Mutating a helical minibinder against a Pseudomonadota response regulator

This site on a response regulator from Pseudomonadota posed a mixed chemical problem. Nonpolar side chains sat among charged residues and loops with exposed backbone, so a binder had to cover greasy surface without leaving polar groups buried and unpaired.

Target sequence, possibly one domain of the protein: MRSPAARRALALSRRNARSRRGLPHDPPTGADRQPPAVPKRVLIVEDNEPSRRLLHDLLEAHGYEVLQARDGITSVQLARQHLPDLILMDLQLPDISGLDATRRLKRGRRTRAIPVVAVTAFAMAGDEQRSLASGCDAYVAKPIRVQEFLRLVREFVSAPRRPDTVPELA

Starting 80-residue minibinder: MTSEEIKEYFSSLIYFIERTDSMNKLFEILKDLQEMLVKYYREWMKLGGKSDYIALVLKLINKAGDAARERIRELEEAEQ

Here is the predicted structure of the unmutated complex.
Amino acid sequence: MRSPAARRALALSRRNARSRRGLPHDPPTGADRQPPAVPKRVLIVEDNEPSRRLLHDLLEAHGYEVLQARDGITSVQLARQHLPDLILMDLQLPDISGLDATRRLKRGRRTRAIPVVAVTAFAMAGDEQRSLASGCDAYVAKPIRVQEFLRLVREFVSAPRRPDTVPELA
Amino acid sequence: MTSEEIKEYFSSLIYFIERTDSMNKLFEILKDLQEMLVKYYREWMKLGGKSDYIALVLKLINKAGDAARERIRELEEAEQ
Repeated sequence: MRSPAARRALALSRRNARSRRGLPHDPPTGADRQPPAVPKRVLIVEDNEPSRRLLHDLLEAHGYEVLQARDGITSVQLARQHLPDLILMDLQLPDISGLDATRRLKRGRRTRAIPVVAVTAFAMAGDEQRSLASGCDAYVAKPIRVQEFLRLVREFVSAPRRPDTVPELA
Repeated sequence: MTSEEIKEYFSSLIYFIERTDSMNKLFEILKDLQEMLVKYYREWMKLGGKSDYIALVLKLINKAGDAARERIRELEEAEQ
């Protein structure tokens, strides 16, 4: 109960996100094993320029390399090209929905393992369910709570990526 | 705005949030809150996190956001 459950509860989602396929092995001290030789890379997908800039500045100040996309099609192109360690996907985008972009990413062999966190002003129960069904690994409602948001990002970029396999009942 | 004025502003906003039946207005409010968060958080970072006034505004933004999301859930349930 001490840290992982509290951290997850602070992520606003409260979902047992199964960390993109459940999460049977997500130790809170992921930094103790293999520090990266290069900074972790986060792709921000957001069409609102001031919001995109805040997210960029926050993540850059915390040591992440940041890529930006302003629409869904560009986000898929950049994810394929750069293979970021995390994608922050606004669900309302001007060309295709963030859910459609996520589905495209999760069908791709090279991109399906990349965690996708949905970030959106829409907070209806159907939005959360559709986000999970599209393959999003977590859901964050706007307005973001910055410290909880940063903890969530760290958790996803620190966790080992799961193999691209079907979850199994033991 | 003074601390009291900003508290009064957010109290009035939350009062409206809790009583509106308009999903569209709630989504507009959430969008406005995010824009307000962006503005105040960037200023707070410039000040090294040392403004009690901005910290208050950020807390009130979070409170109004919670209220708006809760109201959306209530309206969703009423449709069932």

All structures and effects on binding here were computed, and none has been tested by experiment. The binder met the site with its second and third helices. Each mutant was made from, and compared with, the best design up to that point, called the reference. Mutations always refer to the binder.

1. R42N changed a helix 2 arginine that lay against target R53. Predicted affinity was lower, and the starting design remained the reference. N42 only grazed target L54. Removing one of two neighboring positive charges might have seemed helpful, but the shorter asparagine probably could not replace the surface that the long arginine covered.

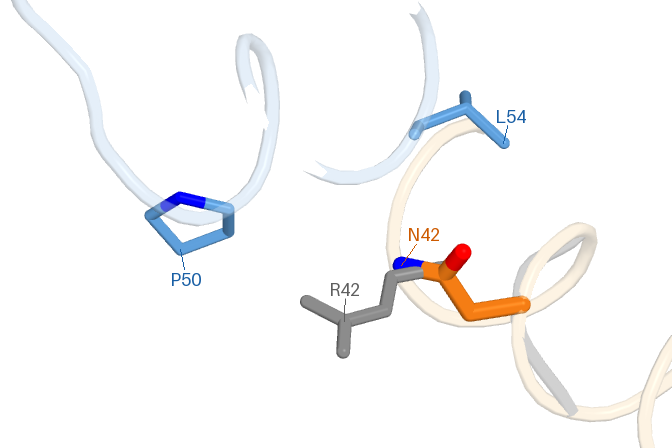
R42N near target P50 and L54, with the old side chain in gray, the new one in orange and target residues in blue. These views use one predicted model apiece and draw its polar contacts as dashes; the text goes by what most predictions agree on, which may be fewer bonds.

2. V38R replaced a helix 2 valine nestled against target P50, S51 and L54. By the model, this mutant was much less likely to bind, and it was dropped. It could not be placed reliably on the target. A long, charged side chain presumably fitted poorly on this largely nonpolar patch, which also had target R53 nearby.

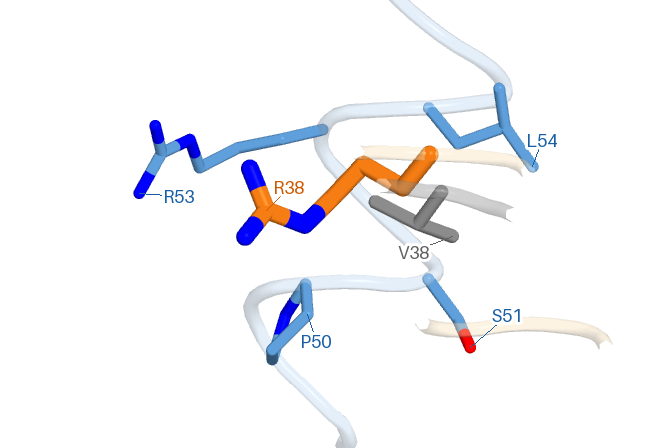
V38R with target P50, S51, R53 and L54.

3. D66H altered the helix 3 aspartate that formed a salt bridge with target R145. The mutant came out behind in the prediction, so D66 stayed. H66 made no lasting contact with the target. Histidine is mostly uncharged at neutral pH, and losing the charge pair was the likely cost.

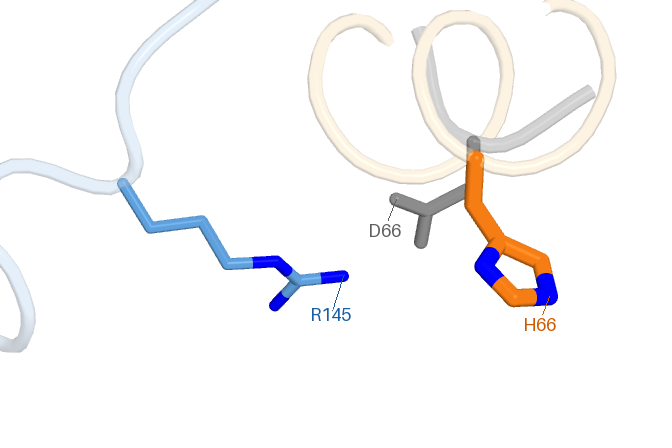
D66H beside target R145.

4. Q34F+G65L+R69E changed residues facing one target loop. Binder Q34 lay against target K142 and P143 and hydrogen-bonded to the I144 backbone, while G65 just brushed P143. Binder R69 contacted target A123 and A141 and hydrogen-bonded to the K142 backbone. Predicted binding was far weaker, and the set was discarded. No dependable complex emerged. Lost backbone hydrogen bonds or crowding from leucine in place of glycine could have been responsible, but the mutations could not be judged separately.

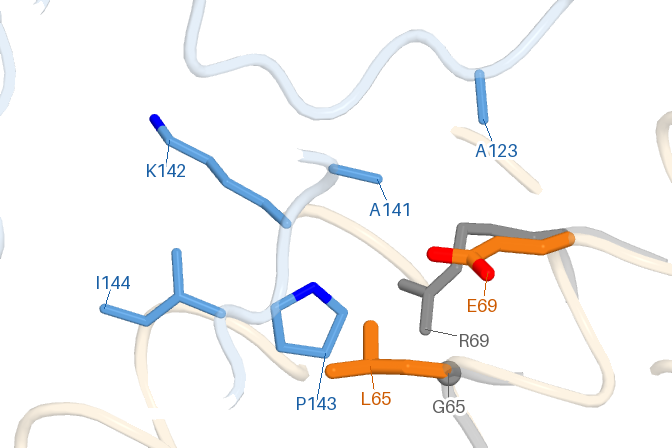
R69E and G65L overlaid on the earlier complex, with target A123, A141, K142, P143 and I144.

5. L30V shortened a helix 2 leucine resting on target A121. The change was expected to enhance affinity, and this mutant became the reference. V30 touched both A121 and K142. Binder R69 gained a hydrogen bond to the target P143 backbone but left A123, and binder I61 lost contact with P143. The smaller side chain may have let the binder settle differently against the loop, although the contacts showed a trade more than an obvious gain.

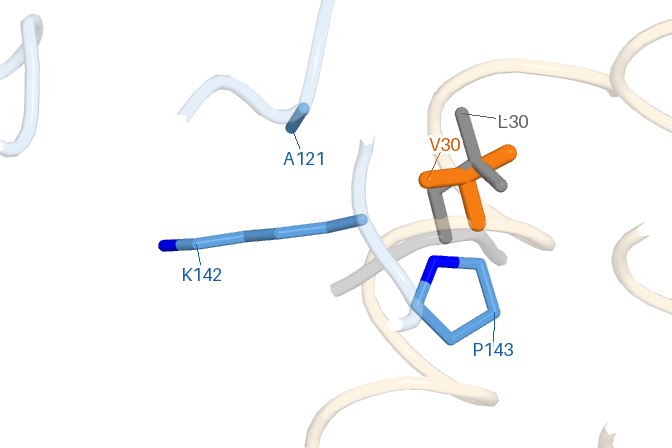
L30V with target A121, K142 and P143.

6. E79A removed a charge near the end of helix 3, where the glutamate had no regular partner on the target. Predicted affinity was essentially unchanged, and the mutation was not kept. A79 also stayed clear of the target, which probably explained the indifference.

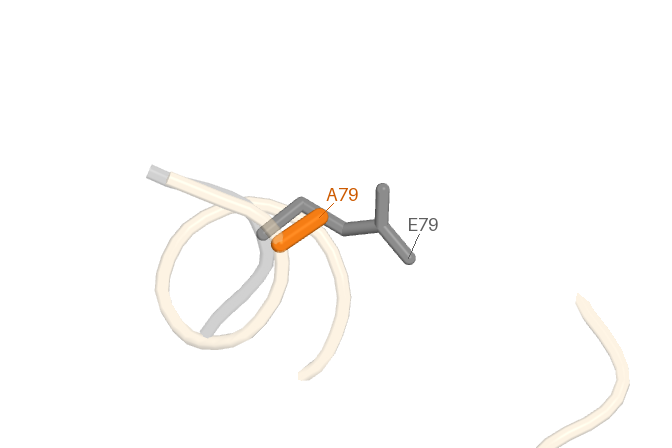
E79A, with no target residue close enough to be drawn.

7. M45N replaced a helix 2 methionine that, in the reference, lay across target D57 and L58. The mutant fell far behind in the prediction and was set aside. N45 no longer held a contact, the binder moved, and its R42 came away from target L54. A short polar amide was probably a poor substitute for a flexible, nonpolar chain able to reach L58.

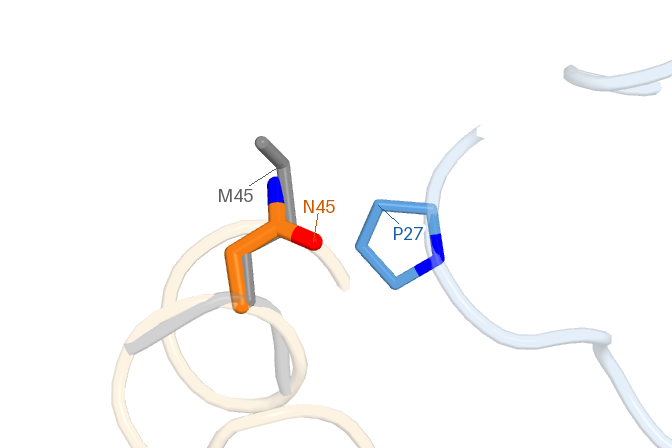
M45N with target P27.

8. N62D put a negative charge on a helix 3 asparagine that leaned against target R145. By the model, the mutant was about as likely to bind as the reference, so N62 stayed. D62 kept the contact and added a salt bridge to R145, while the binder changed position. With binder D66 already available to that arginine, a second acid may have gained too little to offset the cost of shedding water.

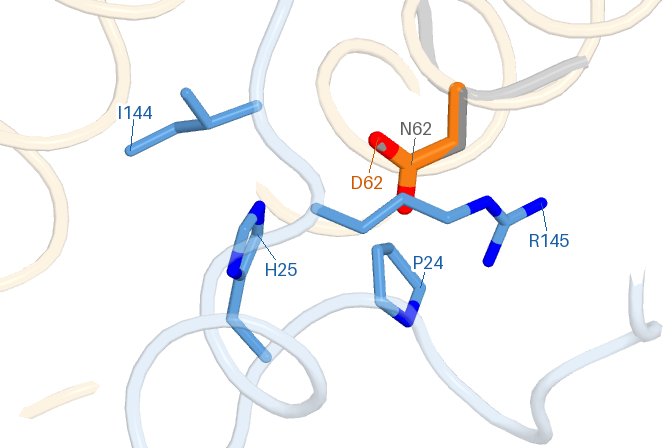
N62D with target P24, H25, I144 and R145.

9. L37I swapped a helix 2 leucine, in contact with target I144, for its isomer. This was expected to reduce affinity sharply, and L37 was retained. I37 met target L54 and P143 instead, and the binder was displaced. Its V38 lost target P50 and S51 and its Y41 lost L54, although R42 picked up D57. Isoleucine branches closer to the backbone than leucine, so shape probably mattered here as much as hydrophobicity.

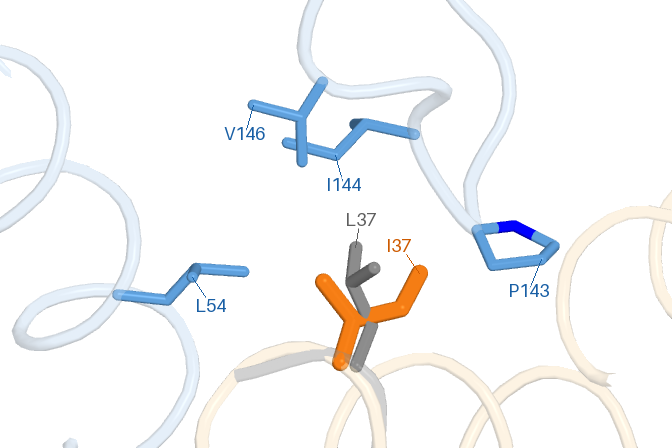
L37I among target L54, P143, I144 and V146.

10. Y41F removed the hydroxyl from a helix 2 tyrosine that covered target L54, L58 and V146 and hydrogen-bonded to Q147. Predicted binding was weaker, leaving the reference as it was. F41 kept the nonpolar contacts but could not make the hydrogen bond, which was the simplest explanation. Farther away, binder F27 also lost contact with target M124.

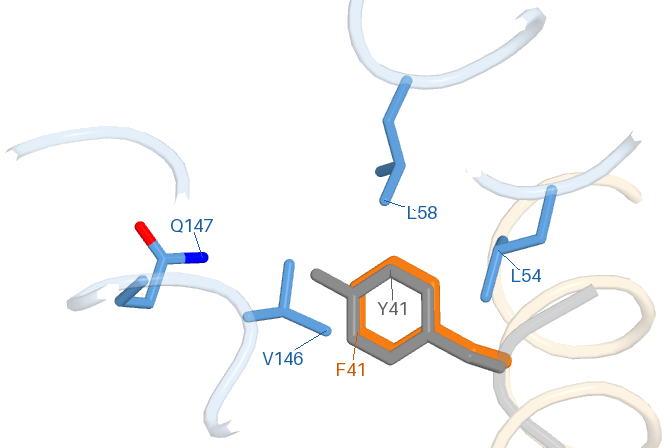
Y41F with target L54, L58, V146 and Q147.

11. E76N changed a helix 3 glutamate that rested against target M124 and A125 and hydrogen-bonded to the backbone of A125 and G126. The prediction put the mutant level with the reference, and it was not adopted. N76 still touched A125 and bonded to the backbone of A123 and A125. One set of backbone interactions apparently stood in for another, suggesting that the charge was not essential.

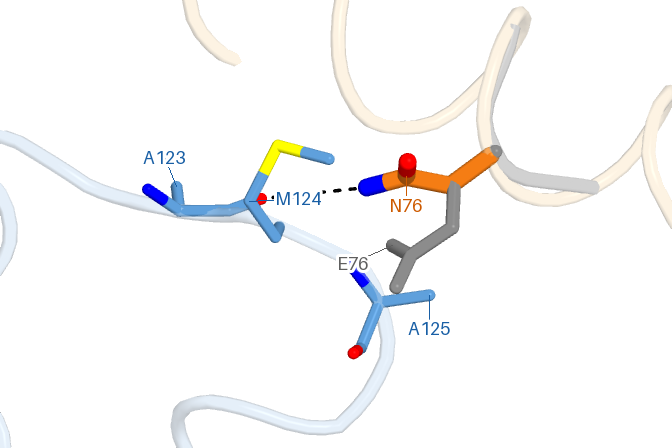
E76N with target A123, M124 and A125.

12. V30L+Q34N+V38L altered successive turns of helix 2, including a return to the original leucine at position 30. Binder V30 had touched target A121 and K142, and V38 had touched P50, S51 and L54. Binder Q34 had lain against K142 and P143 while bonding to the I144 backbone. Predicted affinity was higher, and the combination became the reference. L30 contacted only A121, N34 preserved the glutamine's interactions, and L38 sat on L54. Binder E35, I61 and R69 gained contact with target P50, P143 and A123, respectively. Binder Y41 left target L54, and binder R42 moved away from the like-charged R53. The helix may have seated better overall, but no single mutation could take the credit.

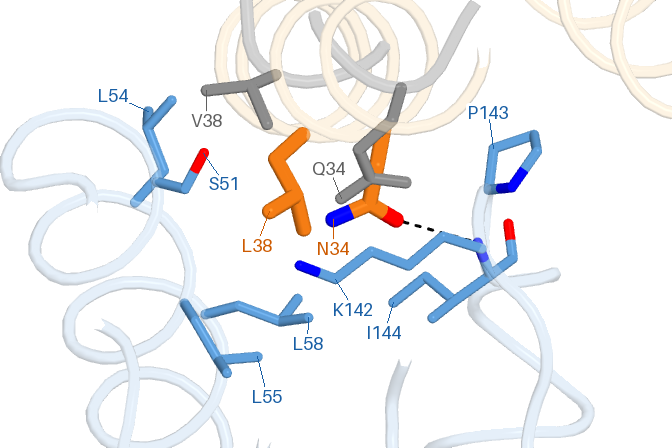
Q34N and V38L with target S51, L54, L55, L58, K142, P143 and I144.

13. F16D replaced a helix 1 phenylalanine that had no consistent contact with the target. The mutant came out ahead in the prediction and was carried forward. D16 did not engage the target either, so the contacts did not explain the gain. An indirect effect on the binder's fold or overall charge was possible.

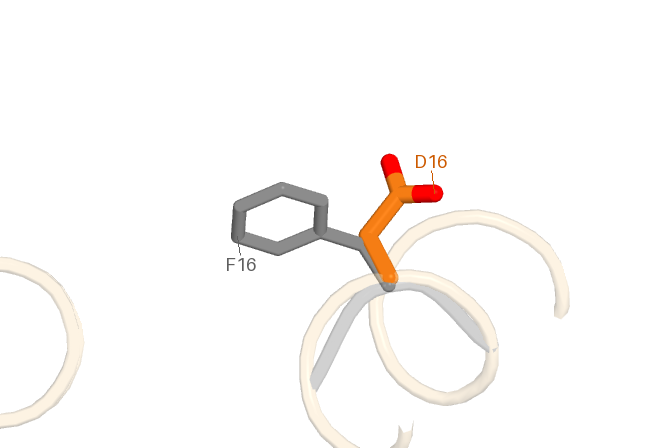
F16D, with no target residue near enough to appear.

14. N62Q lengthened the helix 3 asparagine, which by then only skimmed target P143, I144 and R145. Predicted binding was stronger, making this mutant the reference. Q62 hydrogen-bonded to the I144 backbone and lay against R145. The extra methylene probably brought the amide within reach of the backbone. Aspartate, about as short as asparagine, had brought no benefit in an earlier reference despite its charge.

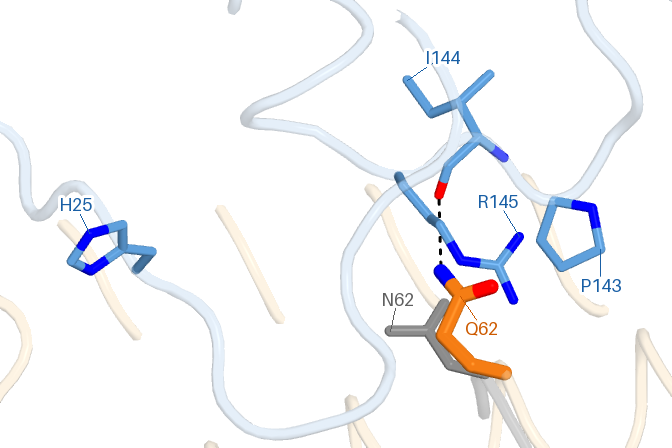
N62Q with target H25, P143, I144 and R145.

15. W44F reduced the size of a helix 2 aromatic residue that made no persistent contact with the target. Predicted affinity hardly moved, and W44 stayed. F44 was similarly uninvolved, and the smaller ring presumably served about as well within the binder.

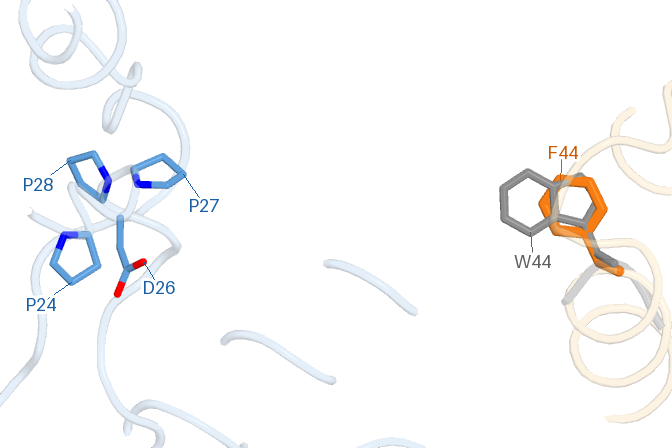
W44F with target P24, D26, P27 and P28.

16. K31S+L33I+L38M changed several helix 2 residues together. Binder K31 hydrogen-bonded to target Q92 and touched A121, while L33 contacted target P143 and L38 contacted L54. The model made this mutant far less likely to bind, and it was rejected. Its position on the target was too uncertain to assign contacts. Serine was probably too short to reach Q92, and both leucine replacements changed the shape of the binding face, but their separate effects remained unknown.

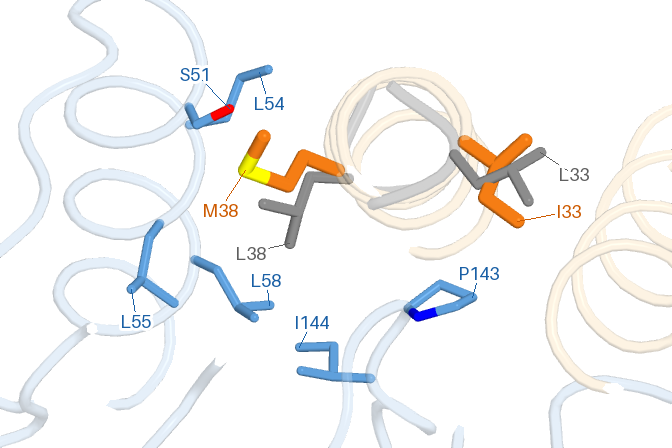
L38M and L33I overlaid on the earlier complex, with target S51, L54, L55, L58, P143 and I144.

17. E35I put a nonpolar residue in place of a helix 2 glutamate that touched target P50. No real change in affinity was expected, and E35 was kept. I35 contacted target S51 instead. This position probably lay at the rim, where exchanging one small contact for another mattered little.

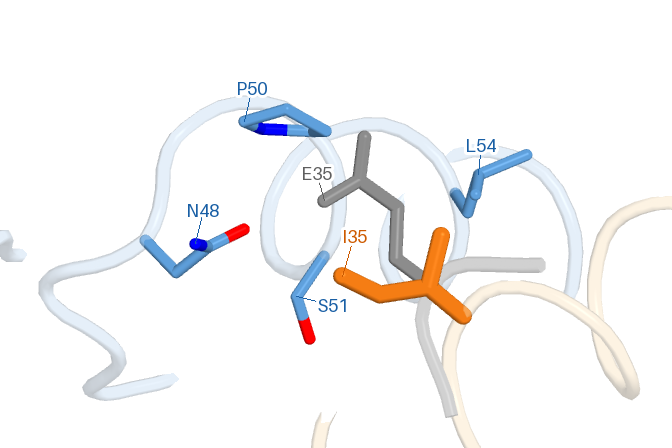
E35I with target N48, P50, S51 and L54.

18. R69L replaced the helix 3 arginine that lay against target A123 and hydrogen-bonded to the K142 backbone, close to the like-charged R145. Predicted affinity was much lower, so R69 stayed. L69 made only glancing contact with A123 and A141, the binder moved, and its E76 no longer rested against target A125. Arginine's reach and backbone hydrogen bond apparently outweighed any repulsion. The glutamate in mutant 4 could not have supplied that bond either, though other mutations accompanied it.

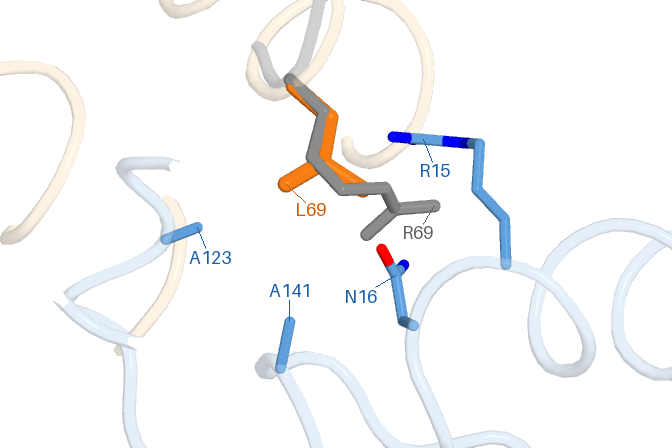
R69L with target R15, N16, A123 and A141.

The best design overall was mutant 14, which differed from the start by F16D+Q34N+V38L+N62Q. It came out far ahead of the starting design in the prediction, and its interface was modeled with confidence.

Final sequence: MTSEEIKEYFSSLIYDIERTDSMNKLFEILKDLNEMLLKYYREWMKLGGKSDYIALVLKLIQKAGDAARERIRELEEAEQ

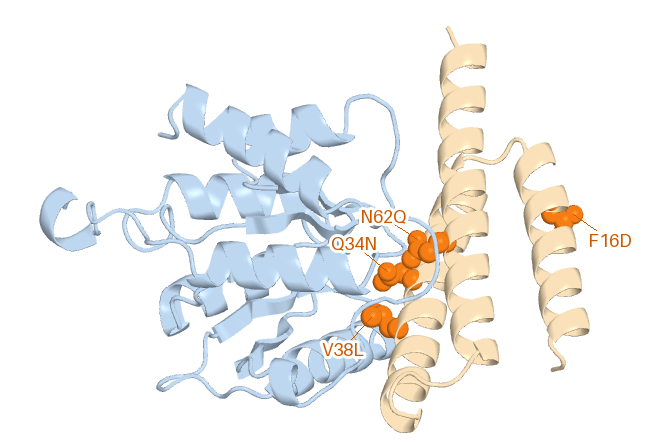
The final complex, with the target in pale blue, the binder in pale orange and side chains that differ from the start as orange spheres.

Against this target, the predictions favored a well-fitted, largely nonpolar face on helix 2. That meant leucine at binder position 37 against target I144, leucine or valine at 38 against L54, and tyrosine at 41 over L58 and V146. Long side chains did better than asparagine at 42 and 45, although the final model showed R42 paired with target D57 and no contact for M45. Binder F27, L30, L33, I61 and I72 covered the loops around target A121 to M124 and P143, but most were never tested individually.

The predictions also favored polar groups that reached the target's loop backbone: an amide at binder position 34 and glutamine at 62 for target I144, arginine at 69 for K142, and glutamate or asparagine at 76 for A125. An acid at 66 suited target R145, while a second at 62 added nothing evident. Positions 35, 44 and 79 tolerated the changes tried, and aspartate at 16 was favored for unclear reasons. By the model, the things to avoid were arginine at 38, isoleucine at 37, a short polar residue at 42 or 45, and loss of the Y41 hydroxyl, the D66 charge or the long hydrogen-bonding side chain of R69.